Mutational analysis of an antibody Fv against a glycosyltransferase subunit

The target is dolichyl-diphosphooligosaccharide--protein glycosyltransferase subunit 2 from Flavobacteriaceae, possibly a single domain of it.

Target sequence: MNLLKFKDWKKKAENLFGENIEDWKFQCPSCKGVQTLKDFKEAKIKDPETKFYFSCIGRWVENKGCKWTLGGLLQIHKTEVINKDGESIPVFEFDNSTVEK

Starting Fv, numbered sequentially along each chain: VH: DVQLQESGPSLVKPSQTLSLTCSVTGDTKTIILVSWIRKFPGNRLEYMGFVDIYGETGYNPSLKSRISITRDTSKNQYYLDLNSVTTEDTATYYCANWSLVYWGQGTLVTVSA VL: DIVLTQSPATLSVTPGNSVSLSCRASQSIENRLHWYQQKSHESPRLLIKYATYLMSGIPSRFSGSGSGTDFTLSINSVETEDFGMYFCQQVYAQPLTFGGGTKLEIK

A model of the two together, with the target as the first chain:
């Protein structure tokens, strides 16, 4: 299990995708689909900022992604992000397959 | 911060259904699931199961025929039902968040004739 | 089910001395082990997650080590508030399971 402080996780995302959180790319570990916060906002998903990094968009959008979410029975996540209280949350891995340097 | 609190009867007769409520207050948007855990006399802990914010459940196989964990999102309440109880179900029952950082205070349920 | 065996069952210590508590898993669980403290009439308190990560607000005299099947919780210079039950928990596979506990008591 990879435990990252929020600051370090944010810095990693910024190095890969830039400072606009809407451009951060996450990969679902089940279907391998790539999703962003922008995708969630365009789909009008409620509270998208709390969902886009741990639940597949297919829970809300037909024919896109799958029904996978972290926090279910299968704990296949590889990274947890530690918040200010020392509690952690599971996250999807970043998708860096299309990142330009 | 999140606060969890268990409520329900402290005494249940054998063969009846044990029903408990977990009330969640504070920063409820950070909840991704609620788990139920129990502590038997003699300090043995058992993870019972969970329900997530999408209604998906997972149960300990030892309980799967008797357990139901449900929720009411409008009330931020999570429910444990355990059917056909015996004296072996006497325990302190806890609800907790996904990371098991925030726990309720626990409620002792005694199963006795 | 993954069985966690904690030893010793009871550990008597004079405050100021250091102790180590053992947790052994029936199979490799990588680093997916948590440590809890539970005092009388209180809920369990998460001390250490994933074998070595000390939770915020937990005194630095607590530390965890190990991976695979053998894990240790260490307490340097035990204080009177440290007495109580200590449990390990695996989060590698369902069902999540706990060890039988170690009671830390005053000598």
């Amino acid at each position: 299990m990879n435990l990252l402080k929020f600051k370090d996780w944010k810095k990693k995302a910024e190095n890969l995708f830039g400072e606009n959180i809407e451009d951060w790319k996450f990969q679902c570990p089940s279907c391998k689909g790539v999703q962003t916060l922008k995708d969630f906002k365009e789909a009008k998903i409620k509270d998208p900022e709390t969902k886009f990094y741990f639940s597949c968009i297919g829970r809300w959008v037909e024919n896109k992604g799958c029904k996978w979410t972290l926090g279910g029975l299968l704990q296949i996540h590889k990274t947890e992000v530690i918040n200010k209280d020392g509690e952690s949350i599971p996250v999807f891995e970043f998708d860096n397959s299309t990142v330009e340097k | 911060d999140v606060q969890l609190q268990e409520s329900g009867p402290s005494l249940v007769k054998p063969s009846q259904t044990l029903s408990l409520t977990c009330s969640v207050t504070g920063d409820t948007k950070t909840i991704i699931l609620v788990s139920w855990i129990r502590k038997f006399p003699g300090n043995r802990l058992e993870y019972m199961g969970f329900v997530d914010i999408y209604g998906e459940t997972g149960y300990n196989p030892s309980l799967k025929s008797r357990i139901s964990i449900t929720r009411d999102t409008s009330k931020n309440q999570y429910y444990l039902d355990l059917n056909s109880v015996t004296t072996e179900d006497t325990a302190t029952y806890y609800c907790a968040n996904w990371s098991l950082v925030y726990w309720g205070q626990g409620t002792l349920v005694t199963v006795s004739a | 089910d993954i069985v966690l065996t904690q030893s010793p069952a009871t550990l008597s210590v004079t405050p100021g001395n250091s102790v180590s508590l053992s947790c052994r898993a029936s199979q490799s669980i990588e680093n997916r082990l948590h440590w809890y403290q539970q005092k009388s009439h209180e809920s369990p308190r998460l001390l250490i997650k994933y074998a070595t990560y000390l939770m915020s607000g937990i005194p630095s005299r607590f530390s965890g080590s190990g991976s695979g099947t053998d894990f240790t919780l260490s307490i340097n210079s035990v204080e009177t508030e440290d007495f109580g039950m200590y449990f390990c928990q695996q989060v590698y596979a369902q069902p999540l399971t706990f060890g039988g506990g170690t009671k830390l008591e005053i000598k």

All structures and binding effects described here are inferred by computation rather than measured.

The first trial changes heavy Phe50 to Tyr and heavy Ser99 to Ala, giving a variant that probably binds more weakly than its parent sequence, the best design so far. In the parent, Phe50 lies against target Gly72 and Leu73, and Ser99 donates a hydrogen bond to target Glu87. The variant cannot be placed reliably on the target. Either a hydroxyl added at a nonpolar contact or one removed beside a carboxylate could be responsible.

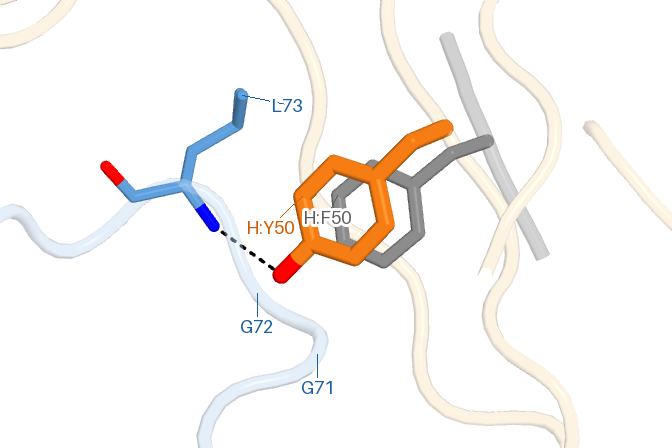
Heavy Phe50 to Tyr near target Gly71, Gly72 and Leu73, with the old side chain in gray, the new one in orange and target residues in blue. The close-ups each come from a single predicted structure, whose polar contacts are dashed; a bond that most other predictions lack is treated as absent in the text.

For light Tyr53 to Gln, the prediction is worse binding. This CDR-L2 tyrosine rests on target Leu3 and Ile82, two hydrophobic strand residues. No dependable complex emerges with glutamine, whose flexible, polar side chain is presumably a poor replacement for a broad ring face.

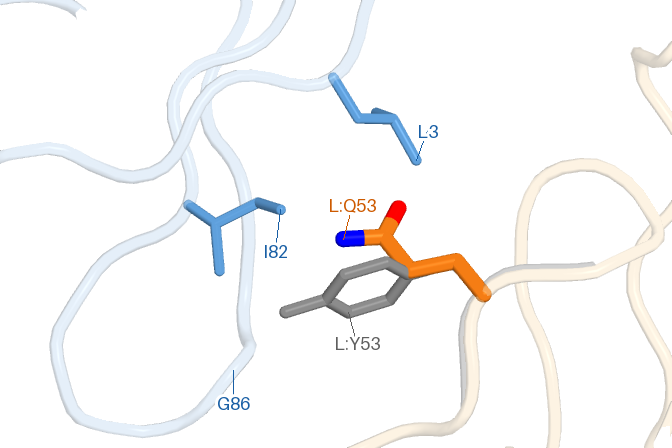
Light Tyr53 to Gln, overlaid on the parent pose, with target Leu3, Ile82 and Gly86.

Light Tyr53 to Ala amounts to a predicted setback, again with an uncertain binding mode. Alanine is nonpolar but probably too short to cover target Leu3 and Ile82, so the polarity of glutamine is unlikely to be the whole explanation at this position.

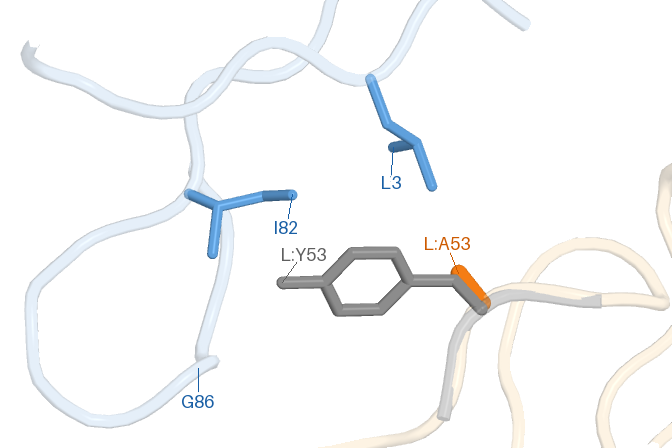
Light Tyr53 to Ala, superimposed on the parent pose, with target Leu3, Ile82 and Gly86.

With light Tyr50 to Phe, the binder is expected to bind less well. The parent tyrosine, also in CDR-L2, contacts target Met1, Leu3 and Glu80 and forms a hydrogen bond to Glu80. Although the variant's geometry is unresolved, only the hydroxyl is removed, which suggests that this bond matters.

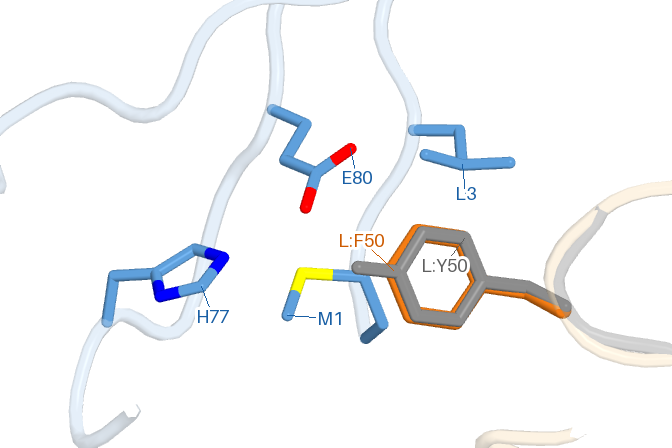
Light Tyr50 to Phe, placed on the parent pose, with target Met1, Leu3, His77 and Glu80.

Relative to the parent sequence, the heavy Val101 to Pro variant is probably the weaker binder. Val101 sits in CDR-H3 against target Glu87, and the proline variant has no well-defined placement. Proline restricts the backbone and lacks an amide hydrogen, so it may distort a loop that also reaches Glu87 through heavy Asn97, Ser99 and Tyr102.

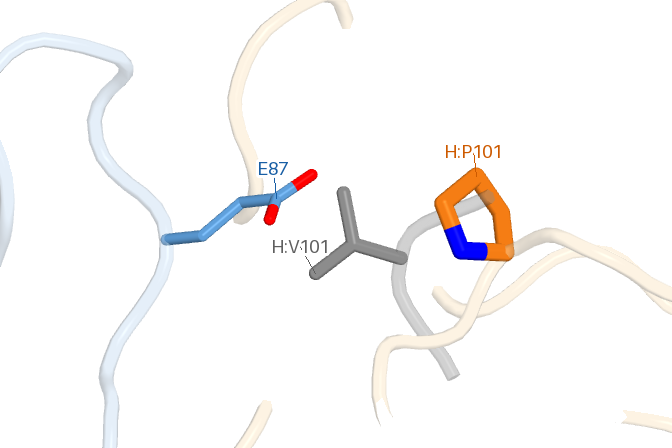
Heavy Val101 to Pro beside target Glu87.

Heavy Leu33 to Ile together with light Asn31 to Phe is predicted to be worse. Leu33 only grazes target Gly71, whereas Asn31 touches target Met1 and hydrogen bonds to its backbone. Phenylalanine cannot make that side-chain bond, and isoleucine moves a branch closer to the CDR-H1 backbone. Neither mutation is tested alone, and no trustworthy structure separates their effects.

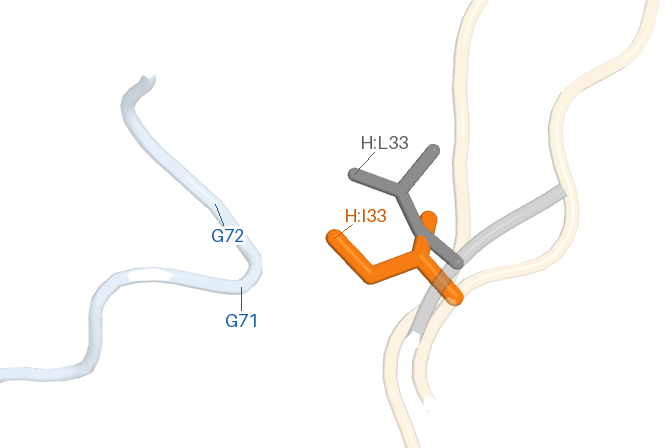
Heavy Leu33 to Ile near target Gly71 and Gly72.

The pairing of heavy Phe50 to Tyr with light Tyr53 to Leu is a computed setback, and its docking is uncertain. Leucine is hydrophobic, but may not match the reach and flat surface of tyrosine over target Leu3 and Ile82. The added hydroxyl near target Gly72 and Leu73 is also suspect, though it never appears alone. The starting design remains the parent sequence.

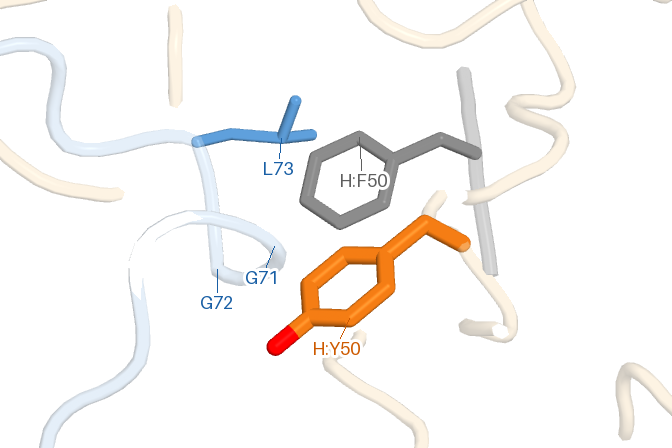
Heavy Phe50 to Tyr with target Gly71, Gly72 and Leu73.

As for heavy Trp98 to Tyr with light Val91 to Leu, the binder is predicted to bind better. In CDR-H3, Trp98 lies against target Gly71, Glu80 and Pro90. Tyrosine keeps the Pro90 contact and gains a hydrogen bond to Glu80, while light Lys49 loses its salt bridge to that same glutamate. Light residue 91 only brushes target Gln75, before and after. The new hydrogen bond is a plausible source of the gain, but is not isolated. Both mutations enter the parent sequence.

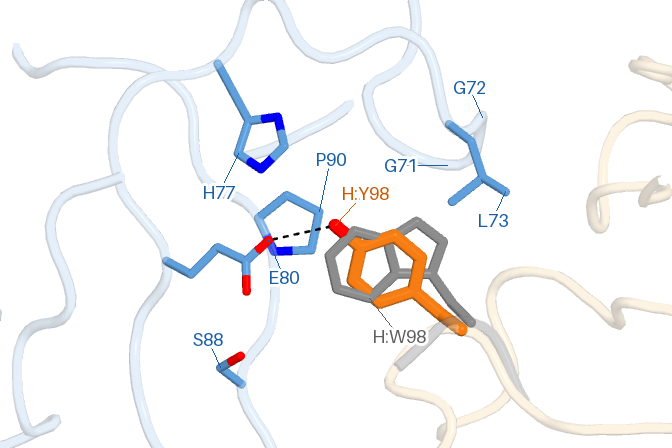
Heavy Trp98 to Tyr among target Gly71, Gly72, Leu73, His77, Glu80, Ser88 and Pro90.

Against this new parent, the variant with heavy Tyr54 to Glu and light Asn31 to Thr probably binds about equally well. Like the CDR-H2 tyrosine, glutamate hydrogen bonds to target Ser55 and contacts Arg59 and Trp60. It gives up target Thr69 but adds a salt bridge to Arg59, and heavy Ile53 comes to rest on target Phe54. Threonine, meanwhile, loses the backbone bond to target Met1 and scarcely reaches it. Gains and losses may cancel, and neither mutation is kept.

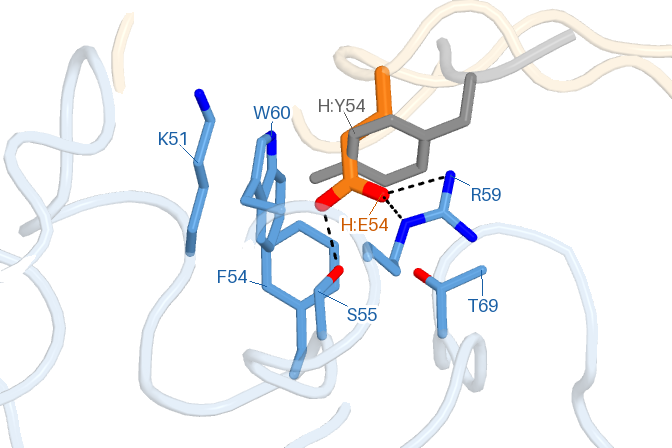
Heavy Tyr54 to Glu with target Lys51, Phe54, Ser55, Arg59, Trp60 and Thr69.

For heavy Asp52 to Glu with heavy Tyr102 to Glu, the prediction is much worse binding. Asp52 has only a marginal contact with target Thr69, while Tyr102 both leans on and hydrogen bonds to target Glu87. No credible complex is obtained. Repulsion between the new Glu102 and Glu87 is a likely cause, although the longer side chain at heavy 52 may contribute.

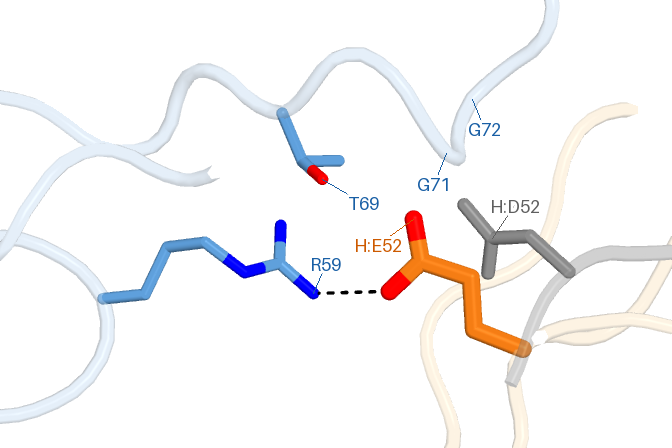
Heavy Asp52 to Glu near target Arg59, Thr69, Gly71 and Gly72.

Heavy Tyr98 to Ile with light Leu91 to Thr is a large predicted setback, leaving the binding mode undetermined. Isoleucine has neither the hydroxyl that bonds to target Glu80 nor the ring that lies on Pro90. Leu91 hardly meets target Gln75, so heavy 98 is the likelier cause, but threonine could also alter packing within the Fv.

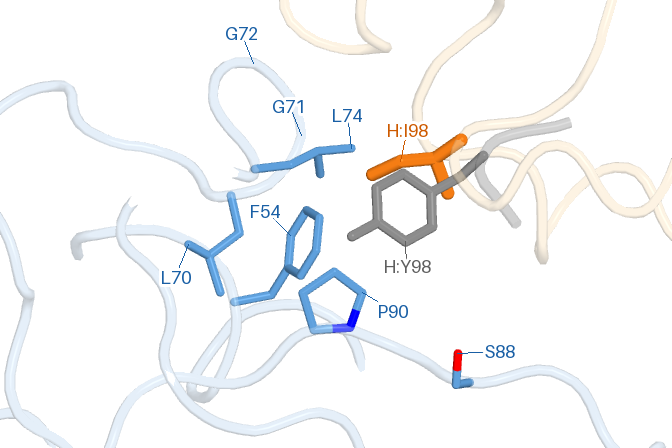
Heavy Tyr98 to Ile with target Phe54, Leu70, Gly71, Gly72, Leu74, Ser88 and Pro90.

With light Arg32 to Gln, the binder is expected to bind better. The CDR-L1 arginine hydrogen bonds to target Gln75 and the backbone of His77, whereas glutamine merely skims Gln75. These contacts do not explain the gain. One possibility is that desolvating and ordering a long, charged side chain costs more than its bonds return. Gln32 is carried forward.

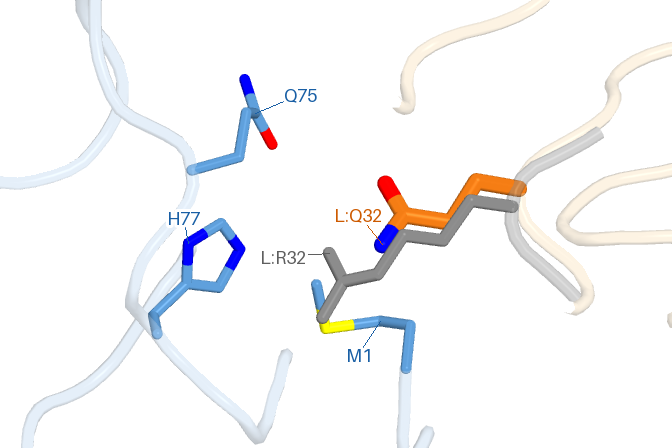
Light Arg32 to Gln near target Met1, Gln75 and His77.

Compared with the updated parent sequence, the light Met55 to Leu variant is probably the stronger binder. Both side chains sit in CDR-L2 against target Gly86, so the contacts offer no clear reason. Leucine is less flexible and may cover the exposed glycine backbone at a smaller entropic cost. The mutation is retained.

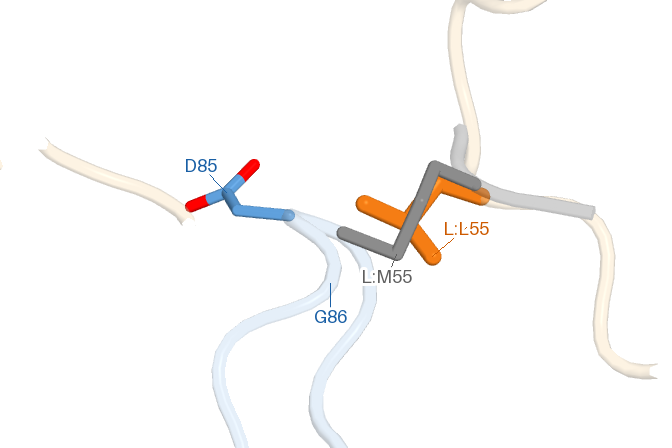
Light Met55 to Leu beside target Asp85 and Gly86.

Heavy Phe50 to Leu combined with heavy Ser99 to Thr is predicted to be far worse, and yields no reliable arrangement of the complex. Leucine removes the flat ring from target Gly72 and Leu73. Threonine keeps a hydroxyl, but its methyl group may crowd the place where Ser99 touches and bonds to target Glu87. As in the first trial, the two positions cannot be disentangled.

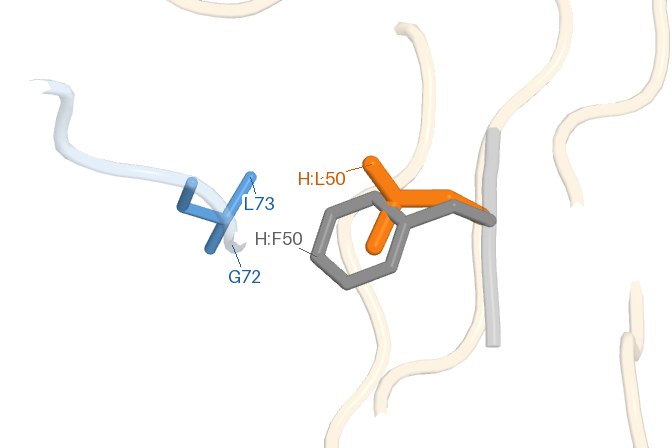
Heavy Phe50 to Leu, overlaid on the parent pose, with target Gly72 and Leu73.

Heavy Leu100 to Tyr with light Gln94 to Asn is a computed improvement. Neither residue at heavy 100 makes a lasting target contact, and the shorter CDR-L3 amide stays against target Leu73. The new contacts arise nearby, with heavy Val101 meeting target Gly86 and light Leu96 meeting Leu73. This suggests an indirect adjustment of the loops, attributable to either mutation or both, and the pair is kept.

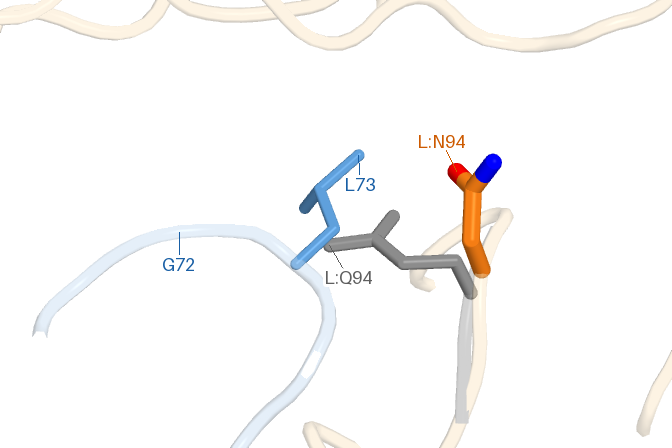
Light Gln94 to Asn near target Gly72 and Leu73.

This variant is the best design overall, with a confidently modelled interface and far better predicted binding than the start. It carries heavy Trp98 to Tyr and Leu100 to Tyr, and light Arg32 to Gln, Met55 to Leu, Val91 to Leu and Gln94 to Asn.

Final sequence: VH: DVQLQESGPSLVKPSQTLSLTCSVTGDTKTIILVSWIRKFPGNRLEYMGFVDIYGETGYNPSLKSRISITRDTSKNQYYLDLNSVTTEDTATYYCANYSYVYWGQGTLVTVSA VL: DIVLTQSPATLSVTPGNSVSLSCRASQSIENQLHWYQQKSHESPRLLIKYATYLLSGIPSRFSGSGSGTDFTLSINSVETEDFGMYFCQQLYANPLTFGGGTKLEIK

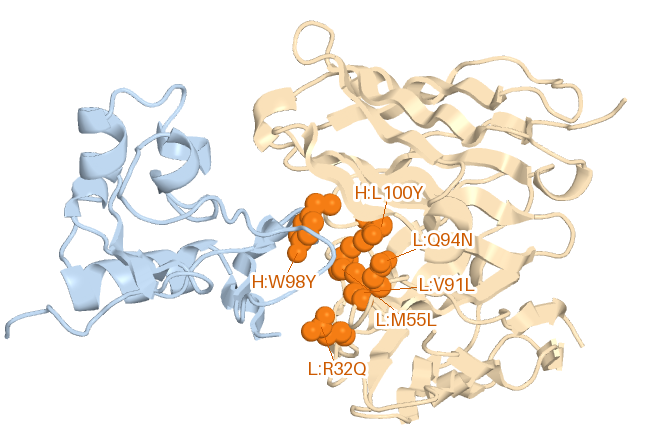
The final complex, with the target in pale blue, the binder in pale orange and side chains that differ from the start as orange spheres.

The predictions favor a binder that covers this target's hydrophobic patches with rings and meets its two strand glutamates with neutral hydrogen bond donors. Target Glu80 is served by tyrosines at light 50 and heavy 98, the latter also covering Gly71 and Pro90 and bonding to His77 in the final model. Target Glu87 pairs with heavy Asn97 and Ser99, with Val101 and Tyr102 alongside. Light Tyr53 suits target Leu3 and Ile82, light Leu55 suits Gly86, and heavy Phe50 shares Leu73 with light Asn94 and Leu96. Near target Gln75, glutamine is preferred to arginine at light 32. Around target Arg59, heavy 54 appears to accept tyrosine or glutamate.

The predictions disfavor removing the hydroxyl of light Tyr50, shrinking light Tyr53 or placing proline at heavy 101. On the weaker evidence of paired mutations, they also argue against an acid facing target Glu87, an aliphatic residue at heavy 98, phenylalanine at light 31, and changes to heavy Phe50 or Ser99.